# Reviewing a minibinder against Desulfococcus thioredoxin

The surface this binder covers on Desulfococcus thioredoxin is made up of a strand, a neighbouring helix near the C-terminus and a short stretch of loop. Arginines are plentiful there, with small hydrophobic side chains between them. The binder is a helical protein of 91 residues that meets this surface with its first and fourth helices. All structures and changes in binding described here are computed predictions, and none is a measurement.

Target sequence: MKTMDIASFEHHNKTIRQGITLIDYYVSWCSPCRVQATIIERVADDLKGKALIGRMNLDRHRRTAETLRIQSVPTLVVFIDGREVRRFIGLQPRETLTACLRAVIRSRNKAATV

Starting binder sequence: GEEERKKLIQLALNEIDQKLWKIAESSPKKFKKLRKFLIEYLRENGMSEEKLKELEKMDRVDFMVSISIIFLDKAEEIVNSKKVKKFVKEN

This is the structural model for those sequences.
């Protein structure tokens, strides 16, 4: 599965509006962020399209960082239908991110069968 | 206005949720204490025993995700809860 590049605040907000989304927020000069980028590619493979995995470069998107209160990178945020449900500060291993997303998918599937 | 108030409540909820996740991840002992507190809090605030039993079966990650989702629908209550604030401050 391929990760999506988020190009603007408007693109960001449209992308997270529906479904389950993980966004990896980064800046160009951040070495741990490059490691995180490799990890989330594997997370995308693990989820097999059941969640959208994206990345957003904050170099020129201070308003996004301020709105979400992102104070350090990498930061990863999980959204369900536009609402933040979990935030990870700093470099995160594949297993941690995949387990969280699978739990979110399981929780949403239970709500859908009501 | 009301939209700004709802945004402030959601931001405050996010901060509480992050602190609860941090407590849950710090040690198995702290997670067990947090789970006991959250189950009793939800029972006292009207959640059915059927739903509570479902939550009690979950491992740590499923439990905490479920709590985060439940709290999204109860945001104002949680943000203003003295019991939740006290637990977070003390742990």
């Amino acid at each position: 599965m391929k990760t999506m590049d988020i190009a603007s605040f408007e693109h960001h907000n449209k992308t997270i509006r529906q479904g389950i989304t993980l966004i990896d927020y980064y800046v160009s000069w951040c070495s741990p962020c490059r490691v995180q980028a490799t990890i989330i590619e594997r997370v995308a493979d693990d989820l097999k399209g059941k969640a959208l995995i994206g990345r957003m470069n904050l170099d020129r998107h201070r308003r996004t960082a301020e709105t979400l209160r992102i104070q350090s990178v990498p930061t990863l945020v999980v959204f369900i239908d536009g609402r933040e449900v979990r935030r990870f500060i700093g470099l995160q291993p594949r297993e941690t991110l995949t387990a969280c997303l699978r739990a979110v998918i399981r929780s949403r599937n239970k709500a859908a069968t009501v | 206005g009301e939209e700004e108030r709802k945004k402030l409540i959601q931001l405050a909820l996010n901060e509480i949720d992050q602190k609860l996740w941090k407590i849950a991840e710090s040690s198995p002992k702290k997670f067990k204490k947090l789970r006991k507190f959250l189950i009793e809090y939800l029972r006292e605030n009207g959640m059915s025993e059927e739903k509570l039993k479902e939550l009690e079966k979950m491992d740590r990650v499923d439990f905490m995700v479920s709590i985060s989702i439940i709290f999204l629908d109860k945001a104002e209550e949680i943000v203003n809860s003295k019991k939740v604030k006290k637990f977070v401050k003390e742990n």

The starting binder is the first lead, and every substitution is made in the binder.

## Round 1: Glu15→Ala and Asp73→Gly

In a word, the prediction for Glu15→Ala with Asp73→Gly is worse, and by a wide margin. In the current lead, Glu15 on helix 1 forms a salt bridge with target Arg69, and Asp73 on helix 4 forms one with target Arg83. The variant has no reliable binding pose. Losing both acids probably matters on so basic a surface, and glycine may also loosen the helix.

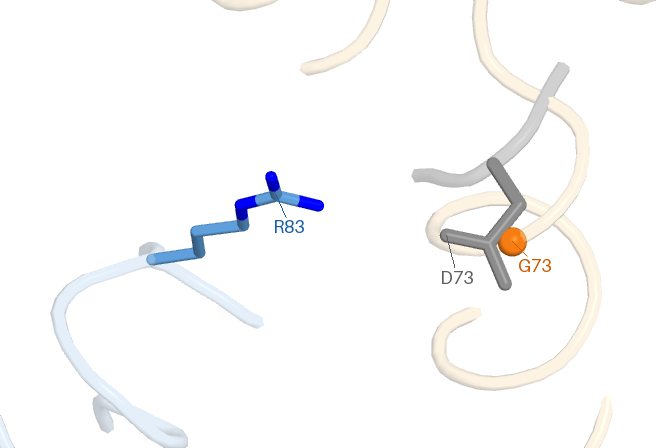
Asp73→Gly beside target Arg83, with the old side chain in gray, the new one in orange and target residues in blue. Throughout, dashed lines are the polar contacts of just the one model drawn; the text counts only contacts that most of the models share.

## Round 2: Glu25→Ala and Val61→Lys

The predicted effect of Glu25→Ala and Val61→Lys, judged against the current lead, is a large reduction in binding. Glu25 on helix 1 pairs with target Arg86, while Val61 on helix 4 grazes target Ala99, Cys100 and Ala103. The variant cannot be placed with confidence. The lost salt bridge or a long, charged lysine against a nonpolar patch could each be responsible.

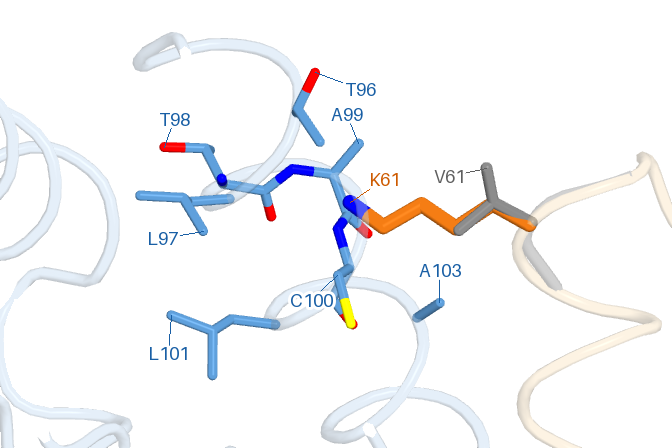
Val61→Lys laid onto the earlier design's pose, near target Ala99, Cys100 and Ala103.

## Round 3: Asp17→Ser and Leu72→Gln

Bearing Asp17→Ser and Leu72→Gln, the binder is predicted to bind more strongly, and it becomes the current lead. Position 17 on helix 1 only brushes target Val85, before and after. On helix 4, Gln72 keeps the leucine's contact with target Arg83 and adds a hydrogen bond to the backbone of target Glu84. Binder Ser68 also settles against target Val85. Closer engagement of the strand is a plausible explanation, though neither substitution is tested alone.

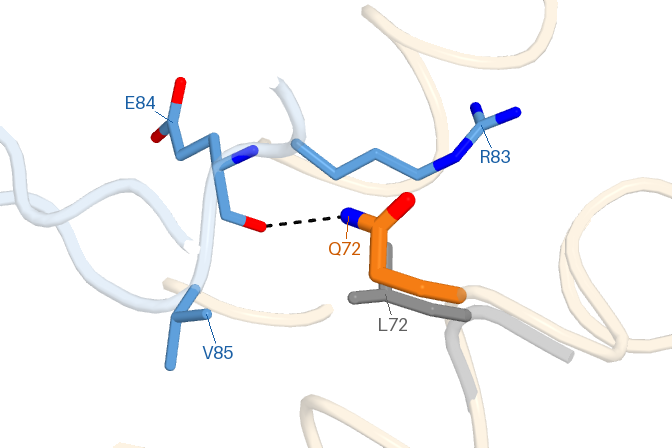
Leu72→Gln with target Arg83, Glu84 and Val85.

## Round 4: Leu8→Ile and Val61→Pro

Summed up briefly, Leu8→Ile with Val61→Pro is predicted to be much worse. Leu8 on helix 1 has no lasting contact with the target, and Val61 touches the target helix only lightly. No dependable pose emerges. Proline lacks the backbone NH that a helix uses and may distort helix 4, but the isoleucine could contribute too.

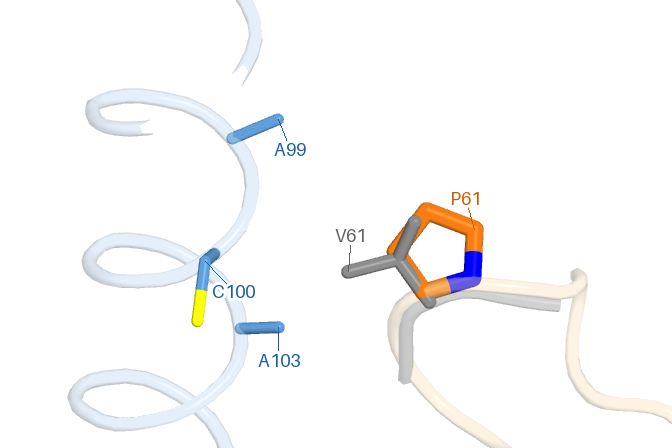
Val61→Pro with target Ala99, Cys100 and Ala103.

## Round 5: Val61→Ala

The effect of Val61→Ala on computed binding is a steep drop from the current lead. The valine's light contacts with target Ala99, Cys100 and Ala103 hardly explain why the variant's placement becomes uncertain. Valine may fill a small space or support the binder's own fold, which would also fit the lysine and proline variants.

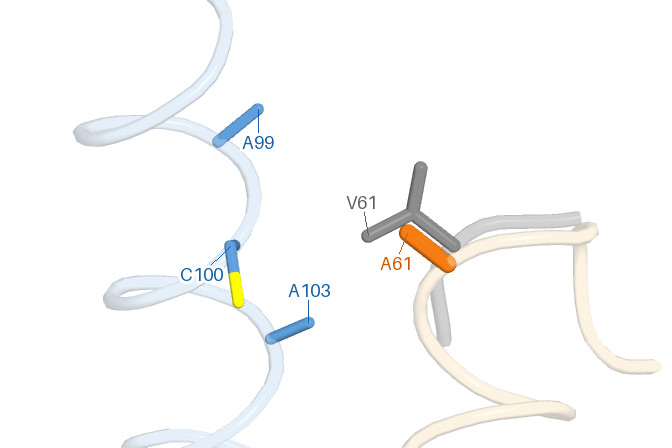
Val61→Ala with target Ala99, Cys100 and Ala103.

## Round 6: Ile69→Ala

With Ile69→Ala, the binder is expected to bind far less strongly. This helix 4 isoleucine rests against target Ile80 in the starting design but only skims target Ser107 in the current lead. The alanine variant has no trustworthy pose. So faint a contact does not account for the result, and the isoleucine's bulk may instead help hold the binder in shape.

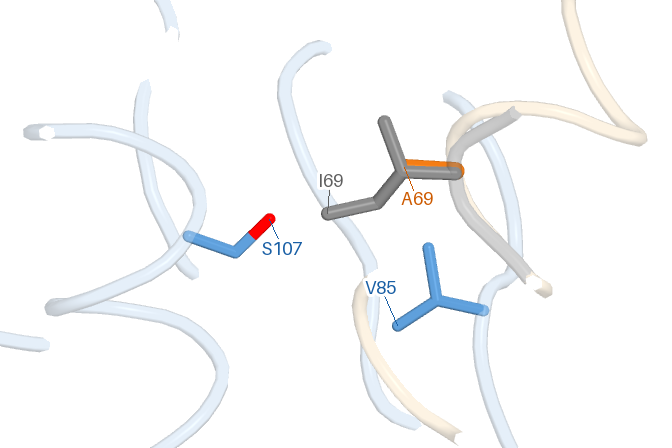
Ile69→Ala with target Val85 and Ser107.

## Round 7: Gln72→Phe

The one-word forecast for Gln72→Phe is better, and the variant takes over as the current lead. The glutamine's hydrogen bond to the target Glu84 backbone goes, but the ring lies across target Ile80, Arg83, Glu84 and Val85. Binder Trp21 also gains a hydrogen bond to the backbone of target Val85. The inference is that covering the strand's nonpolar atoms, including the stems of its charged side chains, is worth more than the lost bond.

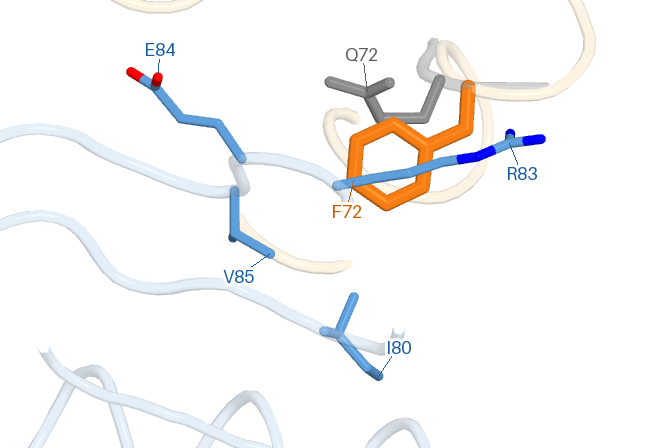
Gln72→Phe with target Ile80, Arg83, Glu84 and Val85.

## Round 8: Trp21→Tyr and Glu25→Trp

Relative to the current lead, Trp21→Tyr and Glu25→Trp sharply reduce predicted binding. On helix 1, Trp21 lies against target Arg86 and bonds to the target Val85 backbone, while Glu25 pairs with the same arginine. The variant finds no convincing position. Tyrosine places its hydrogen-bond donor differently, and tryptophan cannot replace an acid's charge, so both may weaken the hold on this spot.

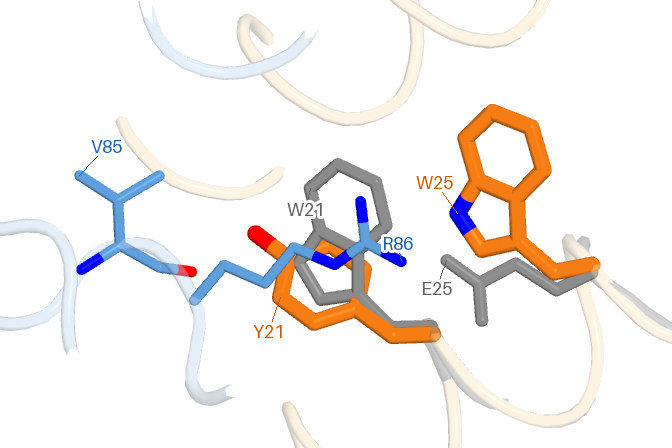
Trp21→Tyr and Glu25→Trp laid onto the earlier design's pose, with target Val85 and Arg86.

## Round 9: Leu11→Trp and Phe72→Asp

Carrying Leu11→Trp and Phe72→Asp, the binder is modelled as binding much more weakly. Trp11 on helix 1 contacts target Arg69, as the leucine does. Asp72 touches target Arg83 and forms a salt bridge with it, but gives up the ring's contacts with target Ile80, Glu84 and Val85. Binder Glu15 loses its bridge to target Arg69, and binder Trp21 loses its backbone hydrogen bond. The new ion pair appears too little compensation, though the blame cannot be divided between the substitutions.

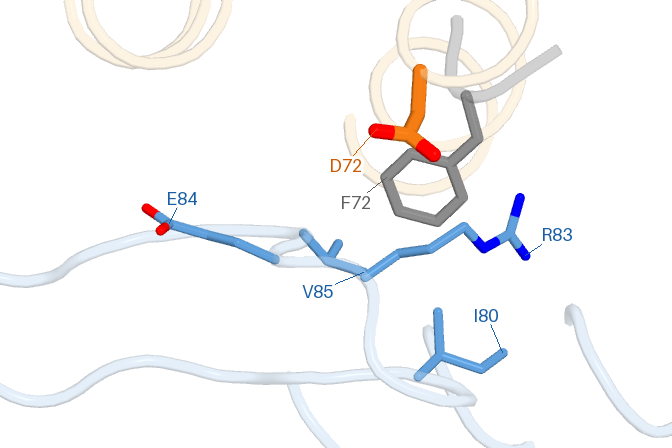
Phe72→Asp with target Ile80, Arg83, Glu84 and Val85.

## Round 10: Trp21→Asp

Put simply, Trp21→Asp is predicted to be far worse. The indole that covers target Arg86 and bonds to the target Val85 backbone is gone, and the pose becomes unreliable. An acid might seem a natural partner for arginine, but aspartate offers neither a broad flat face nor an NH donor, which probably explains the loss.

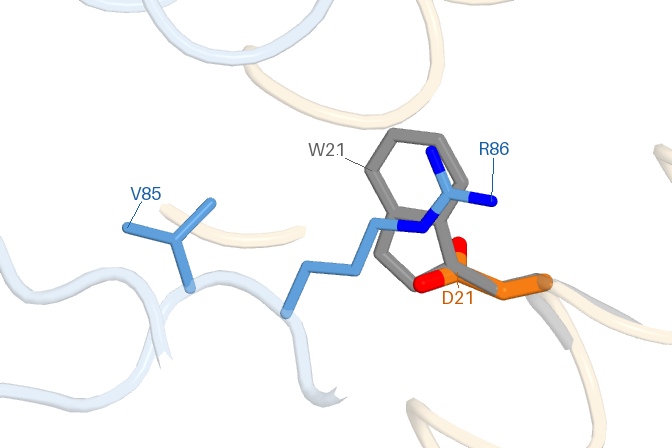
Trp21→Asp laid onto the earlier design's pose, with target Val85 and Arg86.

## Round 11: Gln18→Trp

The computed effect of Gln18→Trp, set against the current lead, is a reduction in binding. Gln18 on helix 1 rests on target Arg87. Tryptophan keeps that contact, reaches target Arg69 and Glu84, and hydrogen-bonds to the latter. However, binder Leu11 loses its contact with target Arg69, binder Asn14 loses its hydrogen bond to target Glu84, and binder Arg60 approaches the like-charged target Arg86. The large ring seems to take partners away from its neighbours.

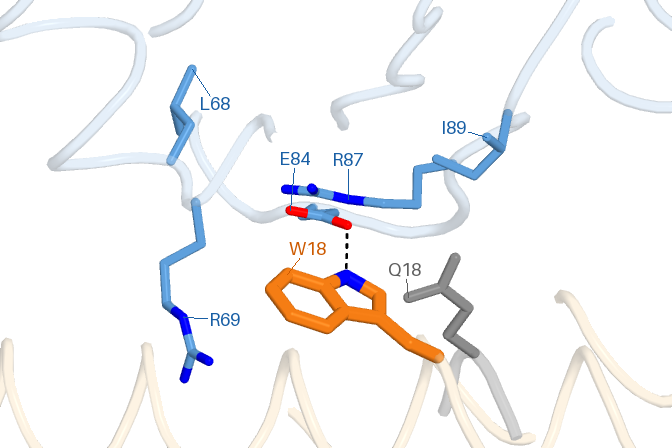
Gln18→Trp with target Arg69, Glu84 and Arg87.

## Round 12: Trp21→Glu and Ser68→Lys

Bearing Trp21→Glu and Ser68→Lys, the binder is predicted to hold the target far less strongly. In the current lead, Ser68 on helix 4 nestles against target Val85 and, like Trp21, hydrogen-bonds to its backbone. No credible pose remains. Lysine may be too long and too positive here, but round 10 suggests that losing the tryptophan could suffice.

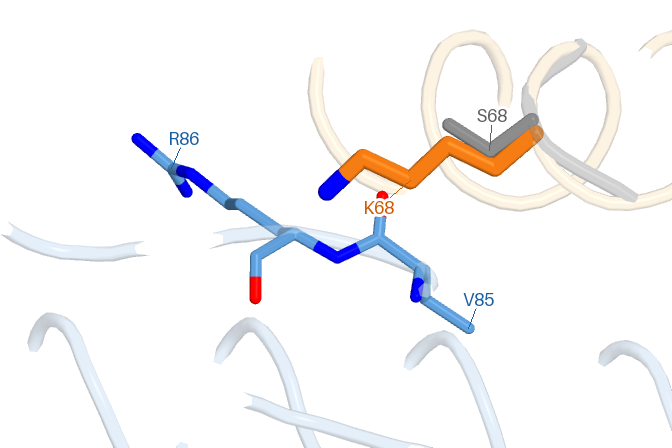
Ser68→Lys laid onto the earlier design's pose, with target Val85 and Arg86.

## Round 13: Glu25→Asp and Lys29→Glu

In a word, Glu25→Asp with Lys29→Glu is predicted to be better, and both pass into the current lead. The shorter Asp25 preserves the salt bridge to target Arg86. Position 29 on helix 2 makes no consistent target contact as either residue, and binder Arg60 moves near target Arg86, a normally unfavourable pairing. These contacts do not explain the gain. A more negative binder may simply suit this basic surface.

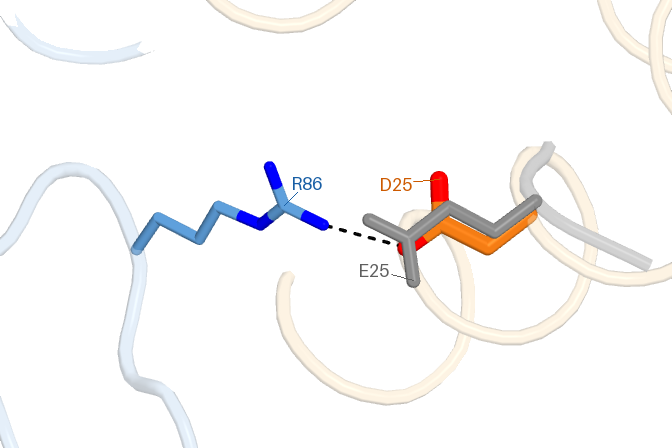
Glu25→Asp with target Arg86.

## Round 14: Val65→Tyr

Judged against the current lead, Val65→Tyr brings a large fall in predicted binding. Val65 on helix 4 sits where the target's strand meets its helix, touching Val85, Ala103 and Val104. With tyrosine, the binder's position is unresolved. The site probably has too little room for an aromatic ring.

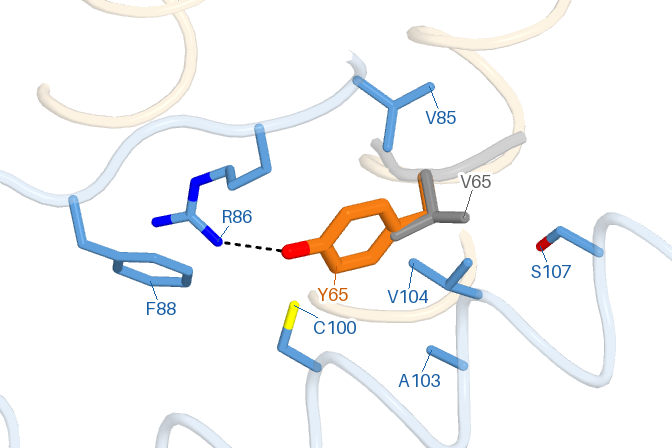
Val65→Tyr with target Val85, Ala103, Val104 and neighbouring residues.

## Round 15: Trp21→Asp

With Trp21→Asp, now made in the lead from round 13, the binder is again expected to bind far more weakly. The tryptophan's contacts with target Val85 and Arg86 are removed, and the pose is again uncertain. The substitutions at binder positions 25 and 29 evidently do not make the indole dispensable.

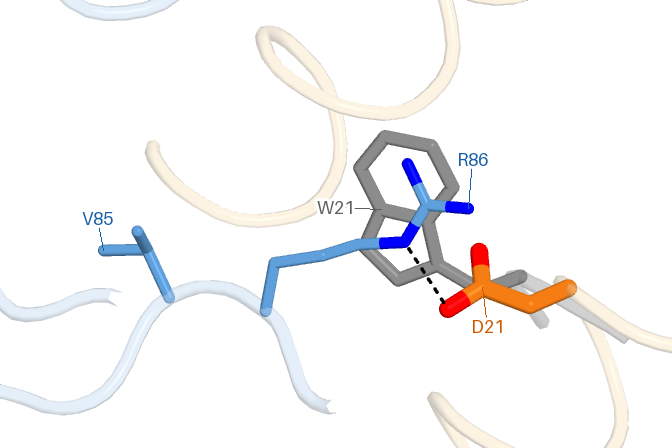
Trp21→Asp with target Val85 and Arg86.

## Round 16: Leu11→Ile and Asp25→Pro

The short verdict on Leu11→Ile with Asp25→Pro is much worse predicted binding. Leu11 leans on target Arg69 and Asp25 pairs with target Arg86, but the variant yields no pose to rely on. Proline removes the charge and may disturb helix 1, while isoleucine branches closer to the backbone than leucine. Either could be responsible.

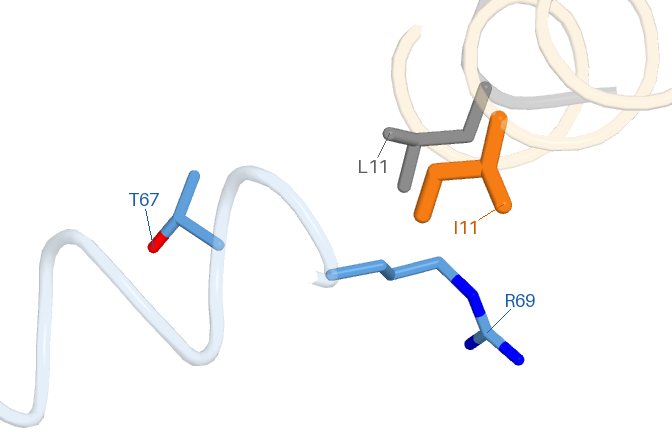
Leu11→Ile with target Thr67 and Arg69.

## Round 17: Val65→Ile and Asp73→Ile

The modelled effect of Val65→Ile and Asp73→Ile is a large reduction relative to the current lead. Val65 fits against target Val85, Ala103 and Val104, and Asp73 bridges to target Arg83. The variant cannot be positioned reliably. Even an extra methyl group might crowd position 65, but the lost salt bridge is just as plausible a cause.

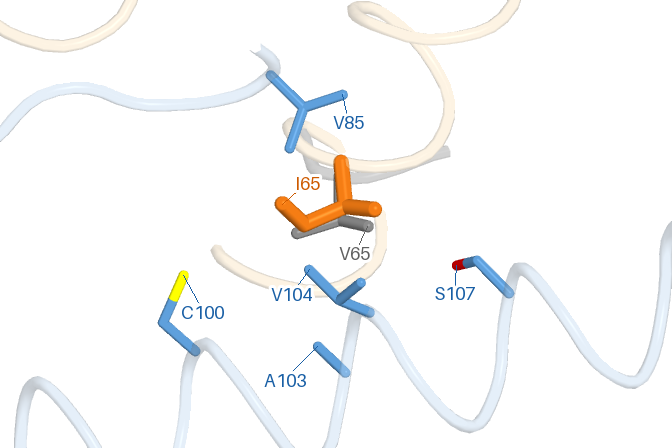
Val65→Ile with target Val85, Ala103, Val104 and neighbouring residues.

## What the predictions favour on this target

The best design is the lead from round 13. It differs from the start by Asp17→Ser, Glu25→Asp, Lys29→Glu and Leu72→Phe, and is predicted to bind far better, with a confidently modelled interface.

Final binder sequence: GEEERKKLIQLALNEISQKLWKIADSSPEKFKKLRKFLIEYLRENGMSEEKLKELEKMDRVDFMVSISIIFFDKAEEIVNSKKVKKFVKEN

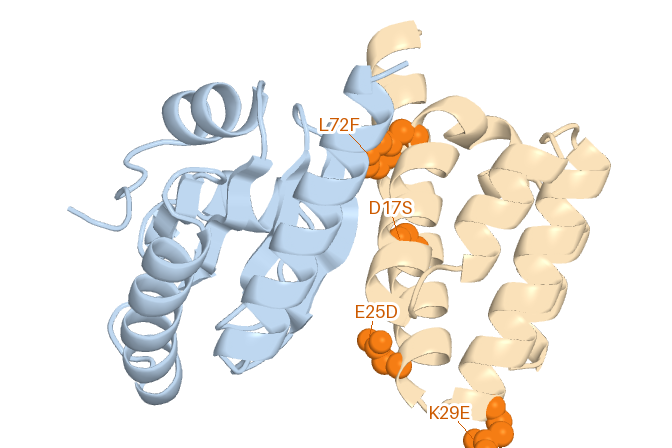
The whole final complex, with the target in pale blue, the binder in pale orange and the side chains that differ from the start as orange spheres.

The predictions favour a binder that grips the target strand around Val85 from both helices. Binder Phe72 covers target Ile80 and Arg83 through Val85, and also makes a backbone hydrogen bond with Arg83. Binder Trp21 supplies a flat face for target Arg86 and, along with the small polar Ser68, bonds to the target Val85 backbone. Compact valines suit binder positions 61 and 65 beside the target helix, and Ile69 is worth keeping despite its slight contact.

Around this centre, the favoured design meets arginines with acids: binder Glu15, Asp25, Asp62 and Asp73 pair with target Arg69, Arg86, Arg106 and Arg83, respectively. Support for the individual bridges is indirect, since none is removed by a lone substitution of its acid. Binder Leu11, Asn14 and Gln18 complete the interface against target Arg69, Glu84 and Arg87.

The predictions argue against an acid at binder position 21, large rings at 18 or 65, and alanine at 61 or 69. More tentatively, they discourage an acid at 72 and proline in either contacting helix. A new contact is best judged together with whatever it costs its neighbours.